Engineer: A phosphate-carrying histidine is the hallmark of our target, the bacterial phosphocarrier protein HPr.

The target sequence is: MKKFEYVIKEPVGIHARPASLLVKEASKFKSNIIIFRDEENANVKRLMSLMALGIKCSETVKFEVEGEDEEIAAEQMEKFCQLNL

The starting antibody Fv is: VH: QVQLVQSGAEVKKPGASVKVSCKASGYTFTDDGINWVRQAPGQGLEWIGVIDPGEGEIWLDQKFKDRVTITVDKSTSTAYMELSSLRSEDTAVYYCARLEIADPIIDYWGQGTLVTVSS VL: EIVLTQSPATLSLSPGERATLSCRASESLYNGDGNDLNWFQQKPGQPPKLLIHAPLGLASGVPSRFSGSGSGTDFTLTISSLEPEDFAVYFCQQLYSAVITFGGGTKVEIK

Predicted starting complex, target first:
């Protein structure tokens, strides 16, 4: 299992459009990818669950990535956040 | 050729329940959401809820929370919406509609199911 | 809940005229790249048909006389020159949140 944290810089947070982009990126990988907002979590590959978290700008989120491609998945997901969130 | 095919029209008495089916084809059923929307005669569209068939998560409009059950059967690619304790104001055409997750849109609709509640 | 308010309720026009339909959202629908506000057309006895999907623009097979504009809370559907098949009810719809809402609709009818 690989883990990283990220502080959201996207002014509108993770809502429908940013969430759909995140889902598309996560779907490239076989690993299970879970995002945490404090005690709440969502499968990043499931748009409706991700949107329901209501993640806002300036919030810190944690990703947990586990699977056969977890190393590259975690690296690419962190880079994606840095470039788009 | 995404297609959503709904069960036929129903006539019910007040206090009964109705279960409408929506069979999906032309895409991977568990990848996209299924919305339920109704339209009373001469009225606008009223969202009921959505299910993510992959994980079975459900979101409902608050006004339906106590009376609606949404389920899926993955083996037949079929979604179901059951509305209980029917009233005359529940008379409407009930639609299922796909939420495409990757580019979030509601793009394909079933043909609609007329549910008539009369005493 | 995000409330969508459409105006006018009815728009009576002749073929060839320009139709302008308004939709106002109770909160901003801006998603960082565009606005999560869609437009649907519905004819009697038929399910709704997607016309405009922001940010993608016109849905497949939709004539170029249809266009959407606006941002934040104020949105407009324009039909540049009405054709006979365009007399229908038009709904706006938001997908900014998991709880989906529709506007009350605008009926475009023959004058």
């Amino acid at each position: 299992m690989k883990k990283f944290e990220y502080v959201i810089k996207e002014p509108v947070g993770i809502h429908a459009r940013p969430a759909s982009l995140l889902v598309k990126e996560a779907s490239k990988f076989k690993s299970n990818i879970i995002i945490f907002r404090d005690e709440e979590n969502a499968n990043v590959k499931r748009l409706m669950s991700l949107m329901a978290l209501g993640i806002k700008c300036s919030e810190t989120v944690k990703f947990e990535v586990e699977g056969e491609d977890e190393e590259i998945a975690a690296e690419q997901m962190e880079k994606f956040c840095q470039l788009n969130l | 050729q995404v297609q959503l095919v709904q069960s036929g029209a129903e006539v019910k008495k007040p206090g009964a329940s109705v279960k409408v089916s929506c069979k999906a084809s032309g895409y991977t059923f568990t990848d996209d959401g299924i919305n339920w929307v109704r339209q009373a005669p001469g009225q606008g569209l009223e969202w009921i809820g959505v299910i993510d068939p992959g994980e079975g998560e459900i979101w409902l409009d608050q006004k339906f929370k106590d009376r609606v059950t949404i389920t899926v059967d993955k083996s037949t690619s079929t979604a179901y919406m059951e509305l209980s304790s029917l009233r005359s104001e529940d008379t409407a055409v009930y639609y299922c509609a796909r939420l495409e997750i990757a580019d979030p849109i509601i793009d394909y609709w079933g043909q609609g199911t007329l549910v008539t509640v009369s005493s | 809940e995000i409330v969508l308010t459409q105006s006018p309720a009815t728009l009576s026009l002749s073929p060839g005229e320009r139709a302008t339909l308004s939709c106002r959202a109770s909160e901003s629908l801006y998603n960082g790249d565009g606005n999560d506000l869609n437009w649907f057309q519905q004819k009697p006895g038929q399910p709704p048909k997607l016309l405009i999907h922001a940010p993608l623009g016109l849905a497949s097979g939709v004539p170029s006389r249809f266009s959407g504009s606006g941002s934040g809370t104020d949105f407009t559907l324009t039909i540049s020159s009405l054709e006979p098949e365009d007399f229908a009810v038009y709904f706006c719809q938001q997908l900014y949140s998991a709880v989906i809402t529709f506007g009350g609709g605008t009926k475009v009818e023959i004058k």

Analyst: Every structure and binding outcome here comes from computed models of the complex, not from measurement. Numbering is sequential along each chain. Antibody residues carry VH or VL, and all others belong to HPr.

Engineer: The starting design has no reliable pose, so VL Asp33 in CDR-L1 has no assignable contacts. Does VL Asp33Gln make this a better binder?

Analyst: No, it is predicted to be no different. The glutamine rests against Arg17, apparently to little effect. The starting design remains the running best.

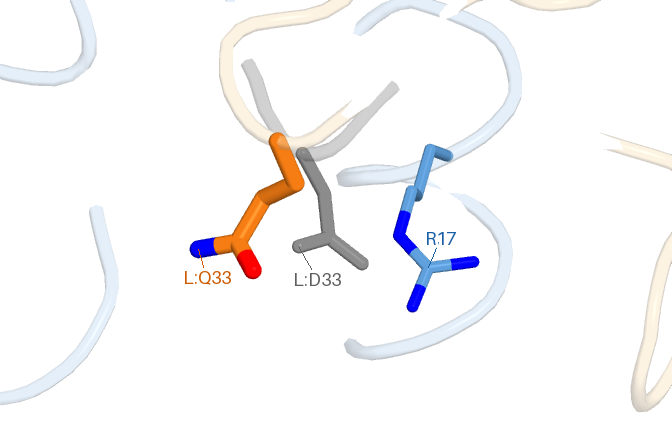
VL Asp33Gln is shown near Arg17, with the old side chain gray, the new one orange and the target blue. The close-ups each come from a single predicted structure, whose polar contacts are dashed; some don't hold up in repeat predictions, and the text doesn't count them.

Engineer: VH Asp31 in CDR-H1 likewise has no defined partner. Does VH Asp31Gly do anything to binding at all?

Analyst: Not really, it is neutral in the predictions. With this acidic side chain removed, the pose is still uncertain, and the substitution is dropped.

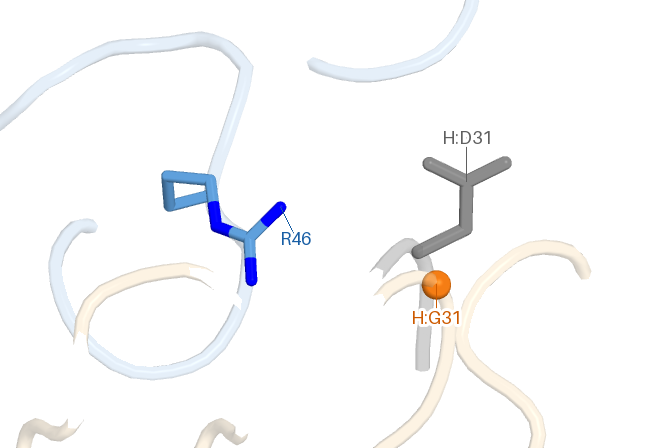
VH Asp31Gly is shown with the target's Arg46.

Engineer: VH Ile101 in CDR-H3 cannot be placed on the target either. Would you expect VH Ile101Phe to help the antibody engage HPr?

Analyst: Yes, it should help, and this variant becomes the running best. A defined pose emerges, with the phenylalanine against Leu47 and Met48. A broad aromatic ring probably covers these hydrophobic helix residues better than isoleucine does, giving the antibody an anchor.

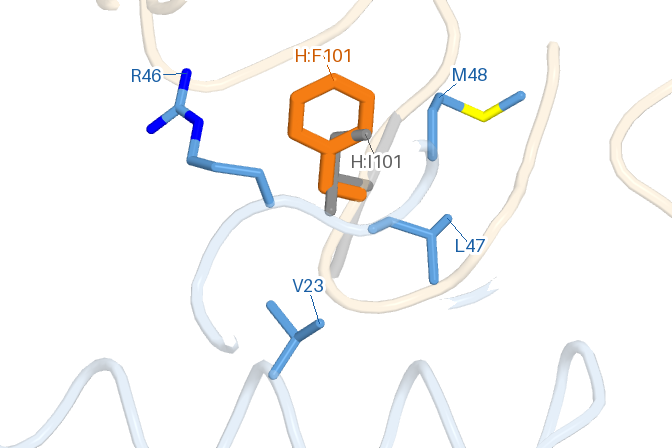
VH Ile101Phe is shown with Val23, Arg46, Leu47 and Met48 of HPr.

Engineer: VH Gly56 in CDR-H2 makes no consistent contact. Say whether VH Gly56Asp raises binding.

Analyst: It doesn't; predicted binding is flat, so glycine stays. The aspartate finds no partner, which may be why its charge adds nothing. VH Phe101 picks up a contact with Arg46, without evident benefit.

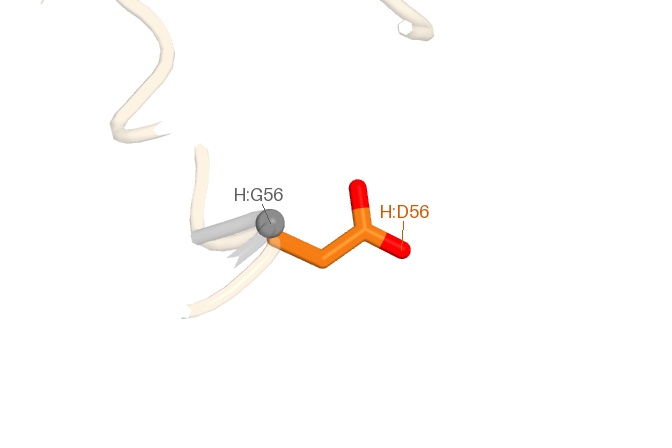
VH Gly56Asp is shown, with no target residue near enough to draw.

Engineer: VL Gly32 in CDR-L1 just grazes Glu10 and Val12. Can the VL Gly32Ala variant out-bind the running best?

Analyst: No, it ties in the predictions and is set aside. The alanine has no lasting contact, while VH Ala102 loses its packing against Lys24 and VH Asp103 its salt bridge to that lysine. Those links seem to contribute little in this pose.

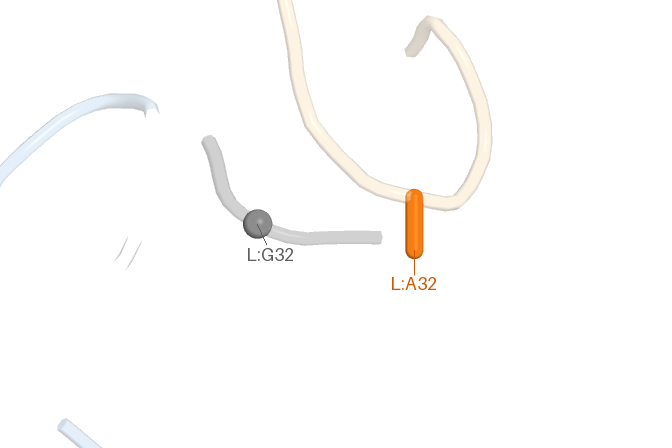
VL Gly32Ala is shown with the old binder laid onto the new pose and no target residue within drawing range.

Engineer: In the same loop, VL Tyr30 lies against Val12. Does binding survive VL Tyr30Leu intact?

Analyst: Yes, modelled binding is intact, though no better. Leucine only brushes Val12, suggesting that the ring's packing there is dispensable. The running best keeps tyrosine.

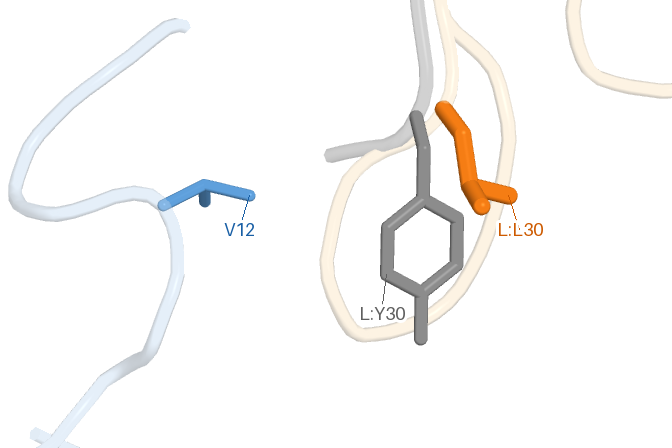
VL Tyr30Leu is shown beside the target's Val12.

Engineer: VH Asp52 in CDR-H2 forms a salt bridge with Arg46. Does VH Asp52Phe make this a better binder?

Analyst: Yes, it is predicted to, and it is carried forward. The new ring packs against Leu47 and Met48, and the pose shifts. VH Glu55 now bridges to Arg46 and touches Lys45, while VH Glu57 also meets Arg46. The backbone hydrogen bond from VH Thr30 to Arg46 goes, as do the Lys24 contacts of VH Ala102 and VH Asp103. The likely gain is that a nonpolar ring covers nonpolar surface while a neighboring acid takes over the charge pairing.

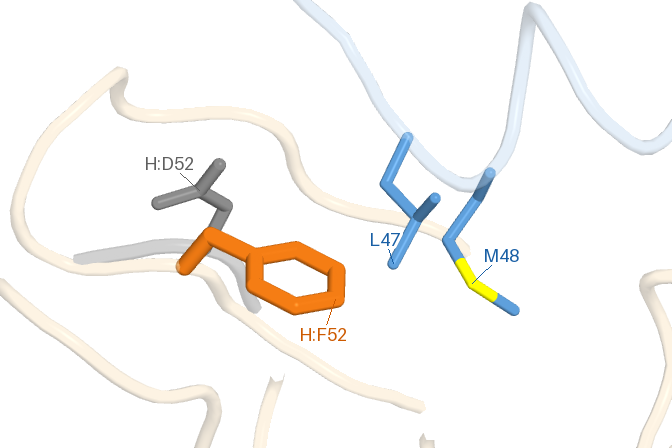
VH Asp52Phe is shown with Leu47 and Met48, the old binder superimposed on the new pose.

Engineer: VH Pro104 in CDR-H3 sits against Ala16 and Leu47. Does VH Pro104Val do anything to binding?

Analyst: Yes, it strengthens computed binding and joins the running best. Valine keeps Ala16 and touches Met51 in place of Leu47. Elsewhere, VL Tyr96 trades packing on His15 for a hydrogen bond to Lys56. The branched side chain may fit this hydrophobic spot better, or losing proline's ring may let the loop settle.

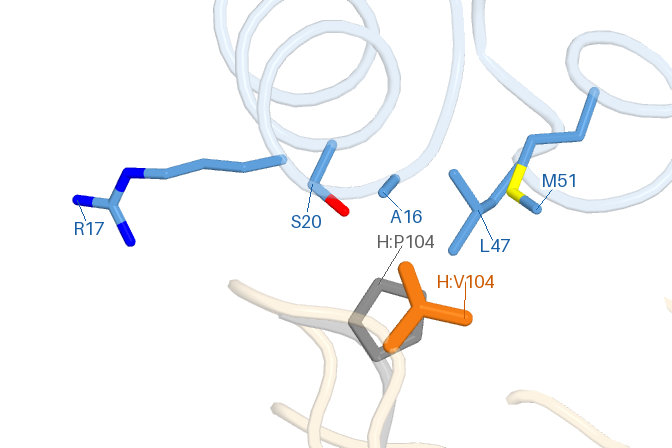
VH Pro104Val is shown among Ala16, Arg17, Ser20, Leu47 and Met51.

Engineer: VH Phe101 now contacts Ser20, Val23, Lys24 and Leu47, with a backbone hydrogen bond to Ser20, while VL Tyr30 has no stable contact. Would you expect VH Phe101Ile together with VL Tyr30Asp to help engagement?

Analyst: No, the pair should hinder it, and neither is kept. Isoleucine reaches only Leu47, and the aspartate has no partner. The Ser20 hydrogen bond passes to VH Ala102, and VL Tyr96 lets go of Lys56. Lost aromatic packing is a plausible cause, but the two substitutions cannot be separated.

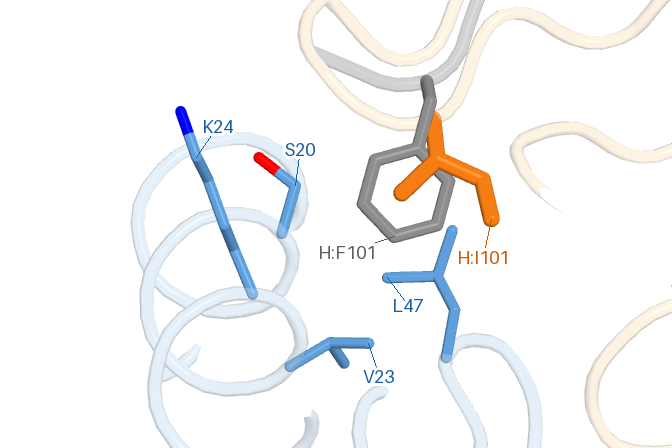
VH Phe101Ile is shown with Ser20, Val23, Lys24 and Leu47.

Engineer: VH Glu57 in CDR-H2 packs against Arg46 and Met48, and hydrogen-bonds to the backbone of Leu47, Met48 and Ser49 and to the Ser49 side chain. Say whether VH Glu57Arg raises binding.

Analyst: It doesn't; it lowers predicted binding sharply, so glutamate stays. Arginine still touches Arg46, but puts like charges together and makes none of those hydrogen bonds. VH Glu55 also loses Lys45. Backbone amides at the start of a helix welcome a carboxylate, and arginine probably cannot fill that role.

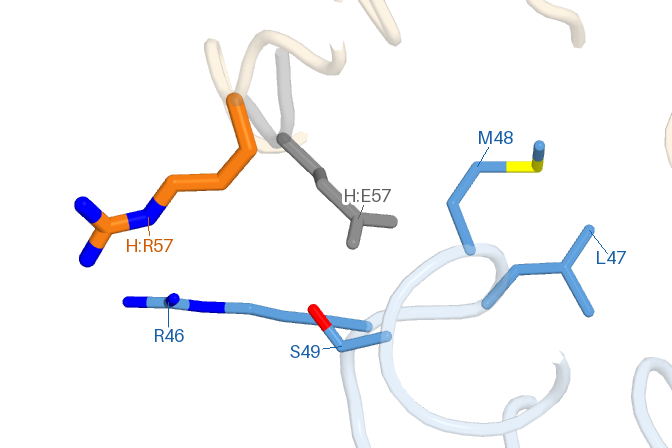
VH Glu57Arg is shown with Arg46, Leu47, Met48 and Ser49.

Engineer: VL Asp33 now rests on Val12, and VH Phe101 spans Ser20, Val23, Lys24 and Leu47. Can a variant with VH Phe101Ile and VL Asp33Asn out-bind the running best?

Analyst: No, it is predicted to fall far short and is discarded. Isoleucine retains only Ser20 and Leu47, while asparagine still touches Val12. VL Asn31 loses Val12, VL Tyr96 loses Lys56, and VL Ala98 moves from Ala52 to Met48. Both variants that remove this ring do worse, which hints that it matters, but each has a second substitution, and the contacts do not clearly explain the larger drop here.

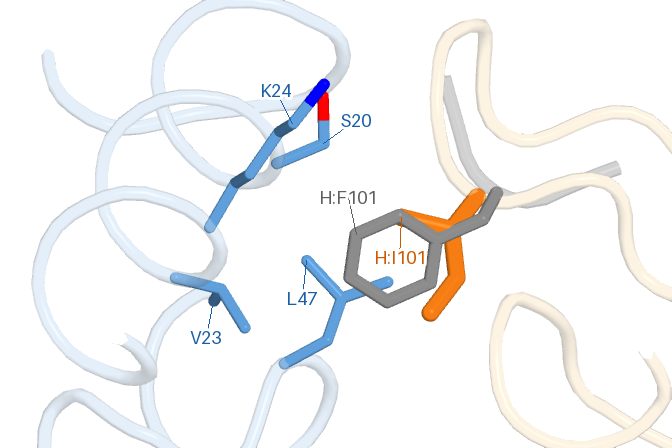
VH Phe101Ile is shown in this variant beside Ser20, Val23, Lys24 and Leu47.

Engineer: VH Glu57Asp keeps the charge but shortens the side chain that hydrogen-bonds to Leu47, Met48 and Ser49. Does binding survive it intact?

Analyst: No, modelled binding weakens greatly, and the running best stands. Aspartate touches only Arg46, the hydrogen bonds vanish, and VH Glu55 loses both Lys45 and Arg46. Charge alone seems insufficient: one methylene shorter, the carboxylate probably cannot reach the backbone.

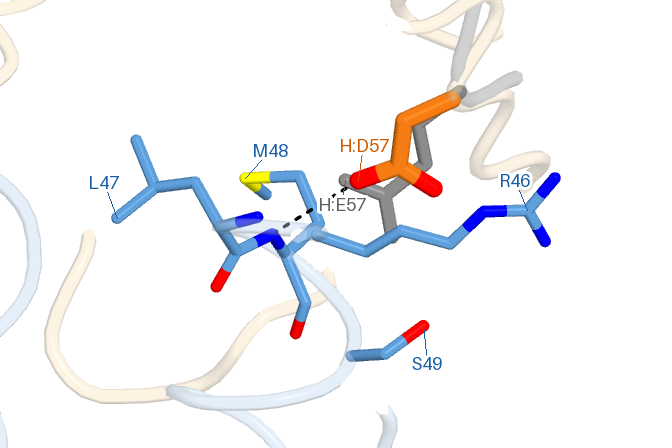
VH Glu57Asp is shown with the target stretch from Arg46 to Ser49.

Engineer: VH Glu57Asn puts a neutral amide in place of that same hydrogen-bonding glutamate. Does it make a better binder?

Analyst: No, a far worse one by prediction, and it is not kept. Asparagine packs against Arg46 and hydrogen-bonds to it, but the backbone network is gone and VH Glu55 again loses its partners. Together, the three replacements suggest that this position needs both glutamate's length and its charge.

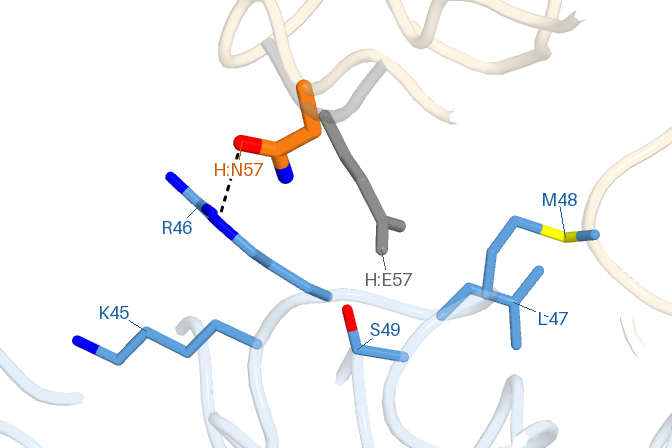
VH Glu57Asn is shown with the target stretch from Lys45 to Ser49.

Engineer: VH Asp103 in CDR-H3 now forms a salt bridge with Arg17. Does VH Asp103Pro do anything to binding at all?

Analyst: Yes, it severely weakens predicted binding, so aspartate stays. Proline has no consistent contact. VH Phe101 also loses its hydrogen bond to Ser20, VH Val104 loses Met51, and VL Asp33 loses Val12. The cost may combine a missing charge pair with a loop distorted by proline.

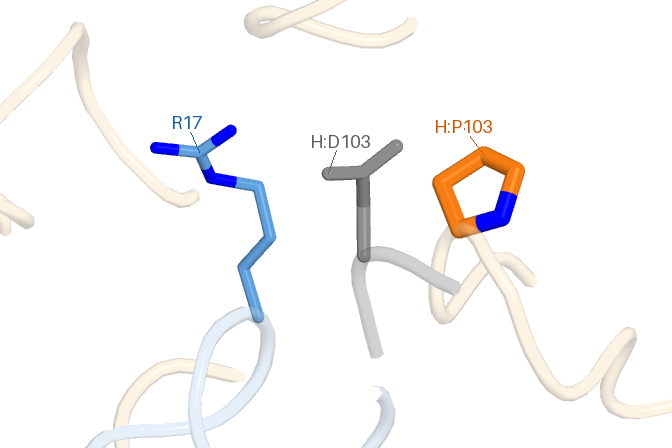
VH Asp103Pro is shown with the target's Arg17.

Engineer: In CDR-L3, VL Tyr96 hydrogen-bonds to Lys56, and VL Ser97 has no regular partner. Would you expect VL Tyr96Gln with VL Ser97Arg to help engagement?

Analyst: Yes, they should help, and both enter the running best. Glutamine makes no stable contact, while arginine lies against Gly54. VH Trp47 and VL Ala98 gain contacts with Met48, and the Ser20 hydrogen bond moves from VH Phe101 to VH Ala102. VH Glu55 loses Lys45, and VL Asp33 loses Val12. Closer enclosure of Met48 may explain the gain, though neither substitution can be credited alone.

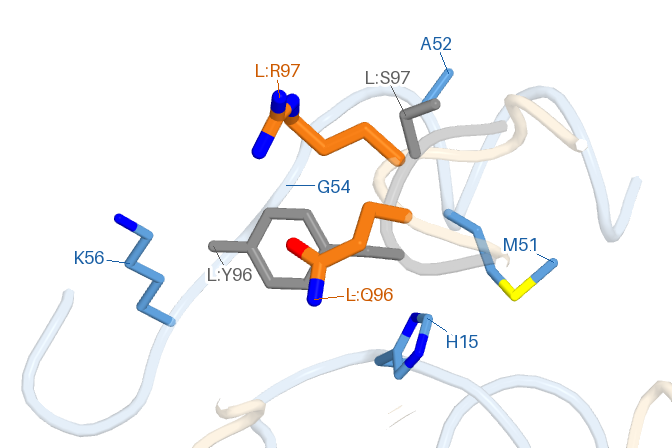
VL Tyr96Gln and VL Ser97Arg are shown with His15, Met51, Ala52, Gly54 and Lys56.

Engineer: VH Phe52 covers Leu47 and Met48. Say whether VH Phe52Lys raises binding.

Analyst: It doesn't; it lowers computed binding, and phenylalanine is retained. Lysine finds no lasting contact, VH Trp47 leaves Met48, and the salt bridge from VH Glu55 to Arg46 breaks. Both aspartate and lysine trail phenylalanine here, probably because a charged group suits this hydrophobic patch poorly.

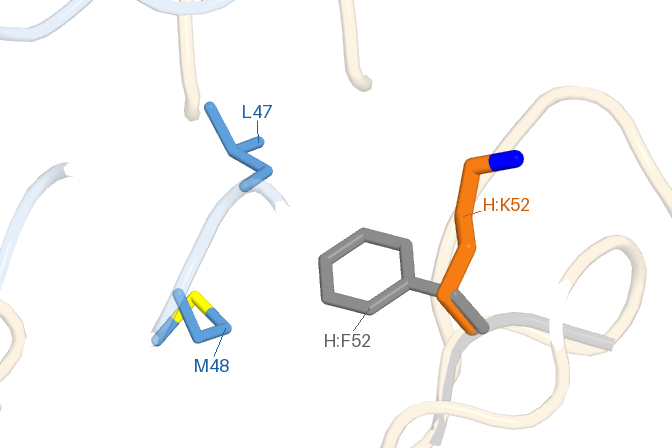
VH Phe52Lys is shown with Leu47 and Met48 of HPr.

Engineer: VL Arg97 lies against Gly54. Can the VL Arg97Lys variant out-bind the running best?

Analyst: No, the predictions give a tie, and arginine stays. Lysine keeps the Gly54 contact and comes near the like charge of Arg37 without a net penalty. Either long, basic side chain seems able to supply the packing.

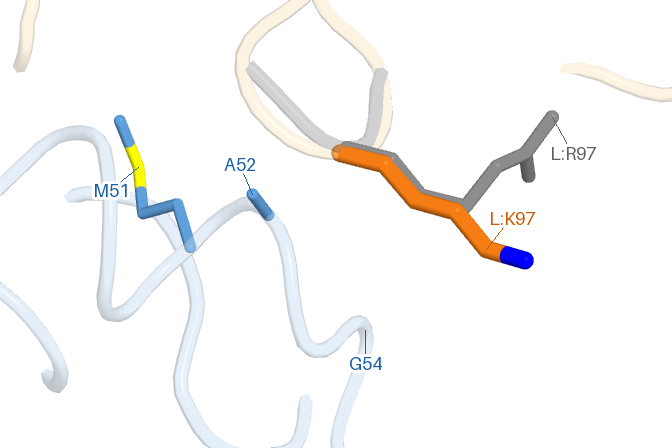
VL Arg97Lys is shown with Met51, Ala52 and Gly54.

Engineer: VH Val104 touches Ala16 and Met51. Does binding survive VH Val104Ile intact?

Analyst: Yes, it is predicted to stay intact, with no gain, so valine remains. Isoleucine holds both contacts and adds Leu47. The site appears to have room for an extra carbon without rewarding it.

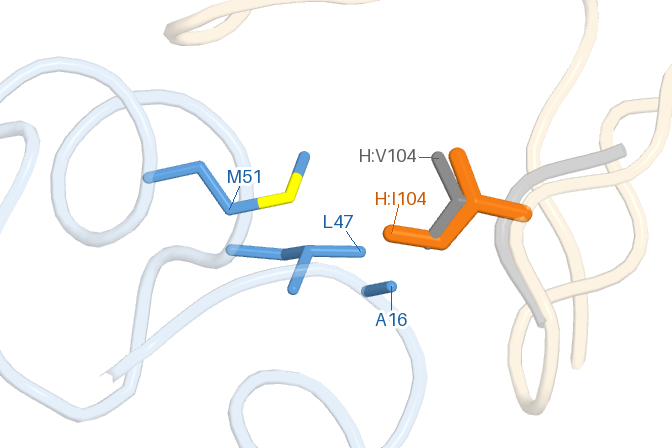
VH Val104Ile is shown with Ala16, Leu47 and Met51.

Engineer: Which design comes out best overall?

Analyst: The one carrying VH Asp52Phe, VH Ile101Phe, VH Pro104Val, VL Tyr96Gln and VL Ser97Arg. It is predicted to bind far better than the start, with a confidently modelled interface.

Its sequence is: VH: QVQLVQSGAEVKKPGASVKVSCKASGYTFTDDGINWVRQAPGQGLEWIGVIFPGEGEIWLDQKFKDRVTITVDKSTSTAYMELSSLRSEDTAVYYCARLEFADVIIDYWGQGTLVTVSS VL: EIVLTQSPATLSLSPGERATLSCRASESLYNGDGNDLNWFQQKPGQPPKLLIHAPLGLASGVPSRFSGSGSGTDFTLTISSLEPEDFAVYFCQQLQRAVITFGGGTKVEIK

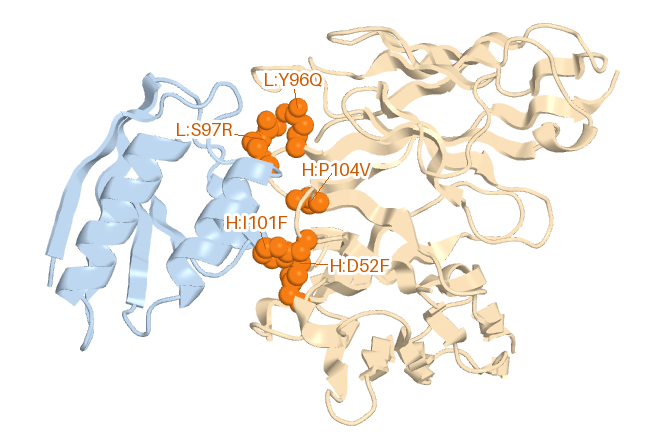
The whole final complex is shown with HPr pale blue, the antibody pale orange and the side chains that differ from the start as orange spheres.

Engineer: What does this target want from a binder?

Analyst: The predictions favor hydrophobic cover over Leu47, Met48 and Met51. That means an aromatic ring at VH position 52, another at VH 101 reaching across to Val23 and Lys24, and valine or isoleucine at VH 104. VH Trp47, VH Val50, VH Trp59 and VL Ala98 complete the surround of Met48, though no variant tests them.

Around that core, the models favor precisely placed acids: VH Glu57 against the backbone from Leu47 to Ser49, VH Asp103 paired with Arg17, and the untested VH Glu55 paired with Arg46. In CDR-L3, they favor VL Gln96 combined with arginine or lysine at VL 97. VL Asp36 hydrogen-bonds to the hallmark His15, but its contribution is also untested.

The early single substitutions in CDR-L1 offer no predicted gain. The things to avoid are a charge at VH 52, proline at VH 103 or VH 104, giving up the ring at VH 101, and shortening VH Glu57 or reversing its charge.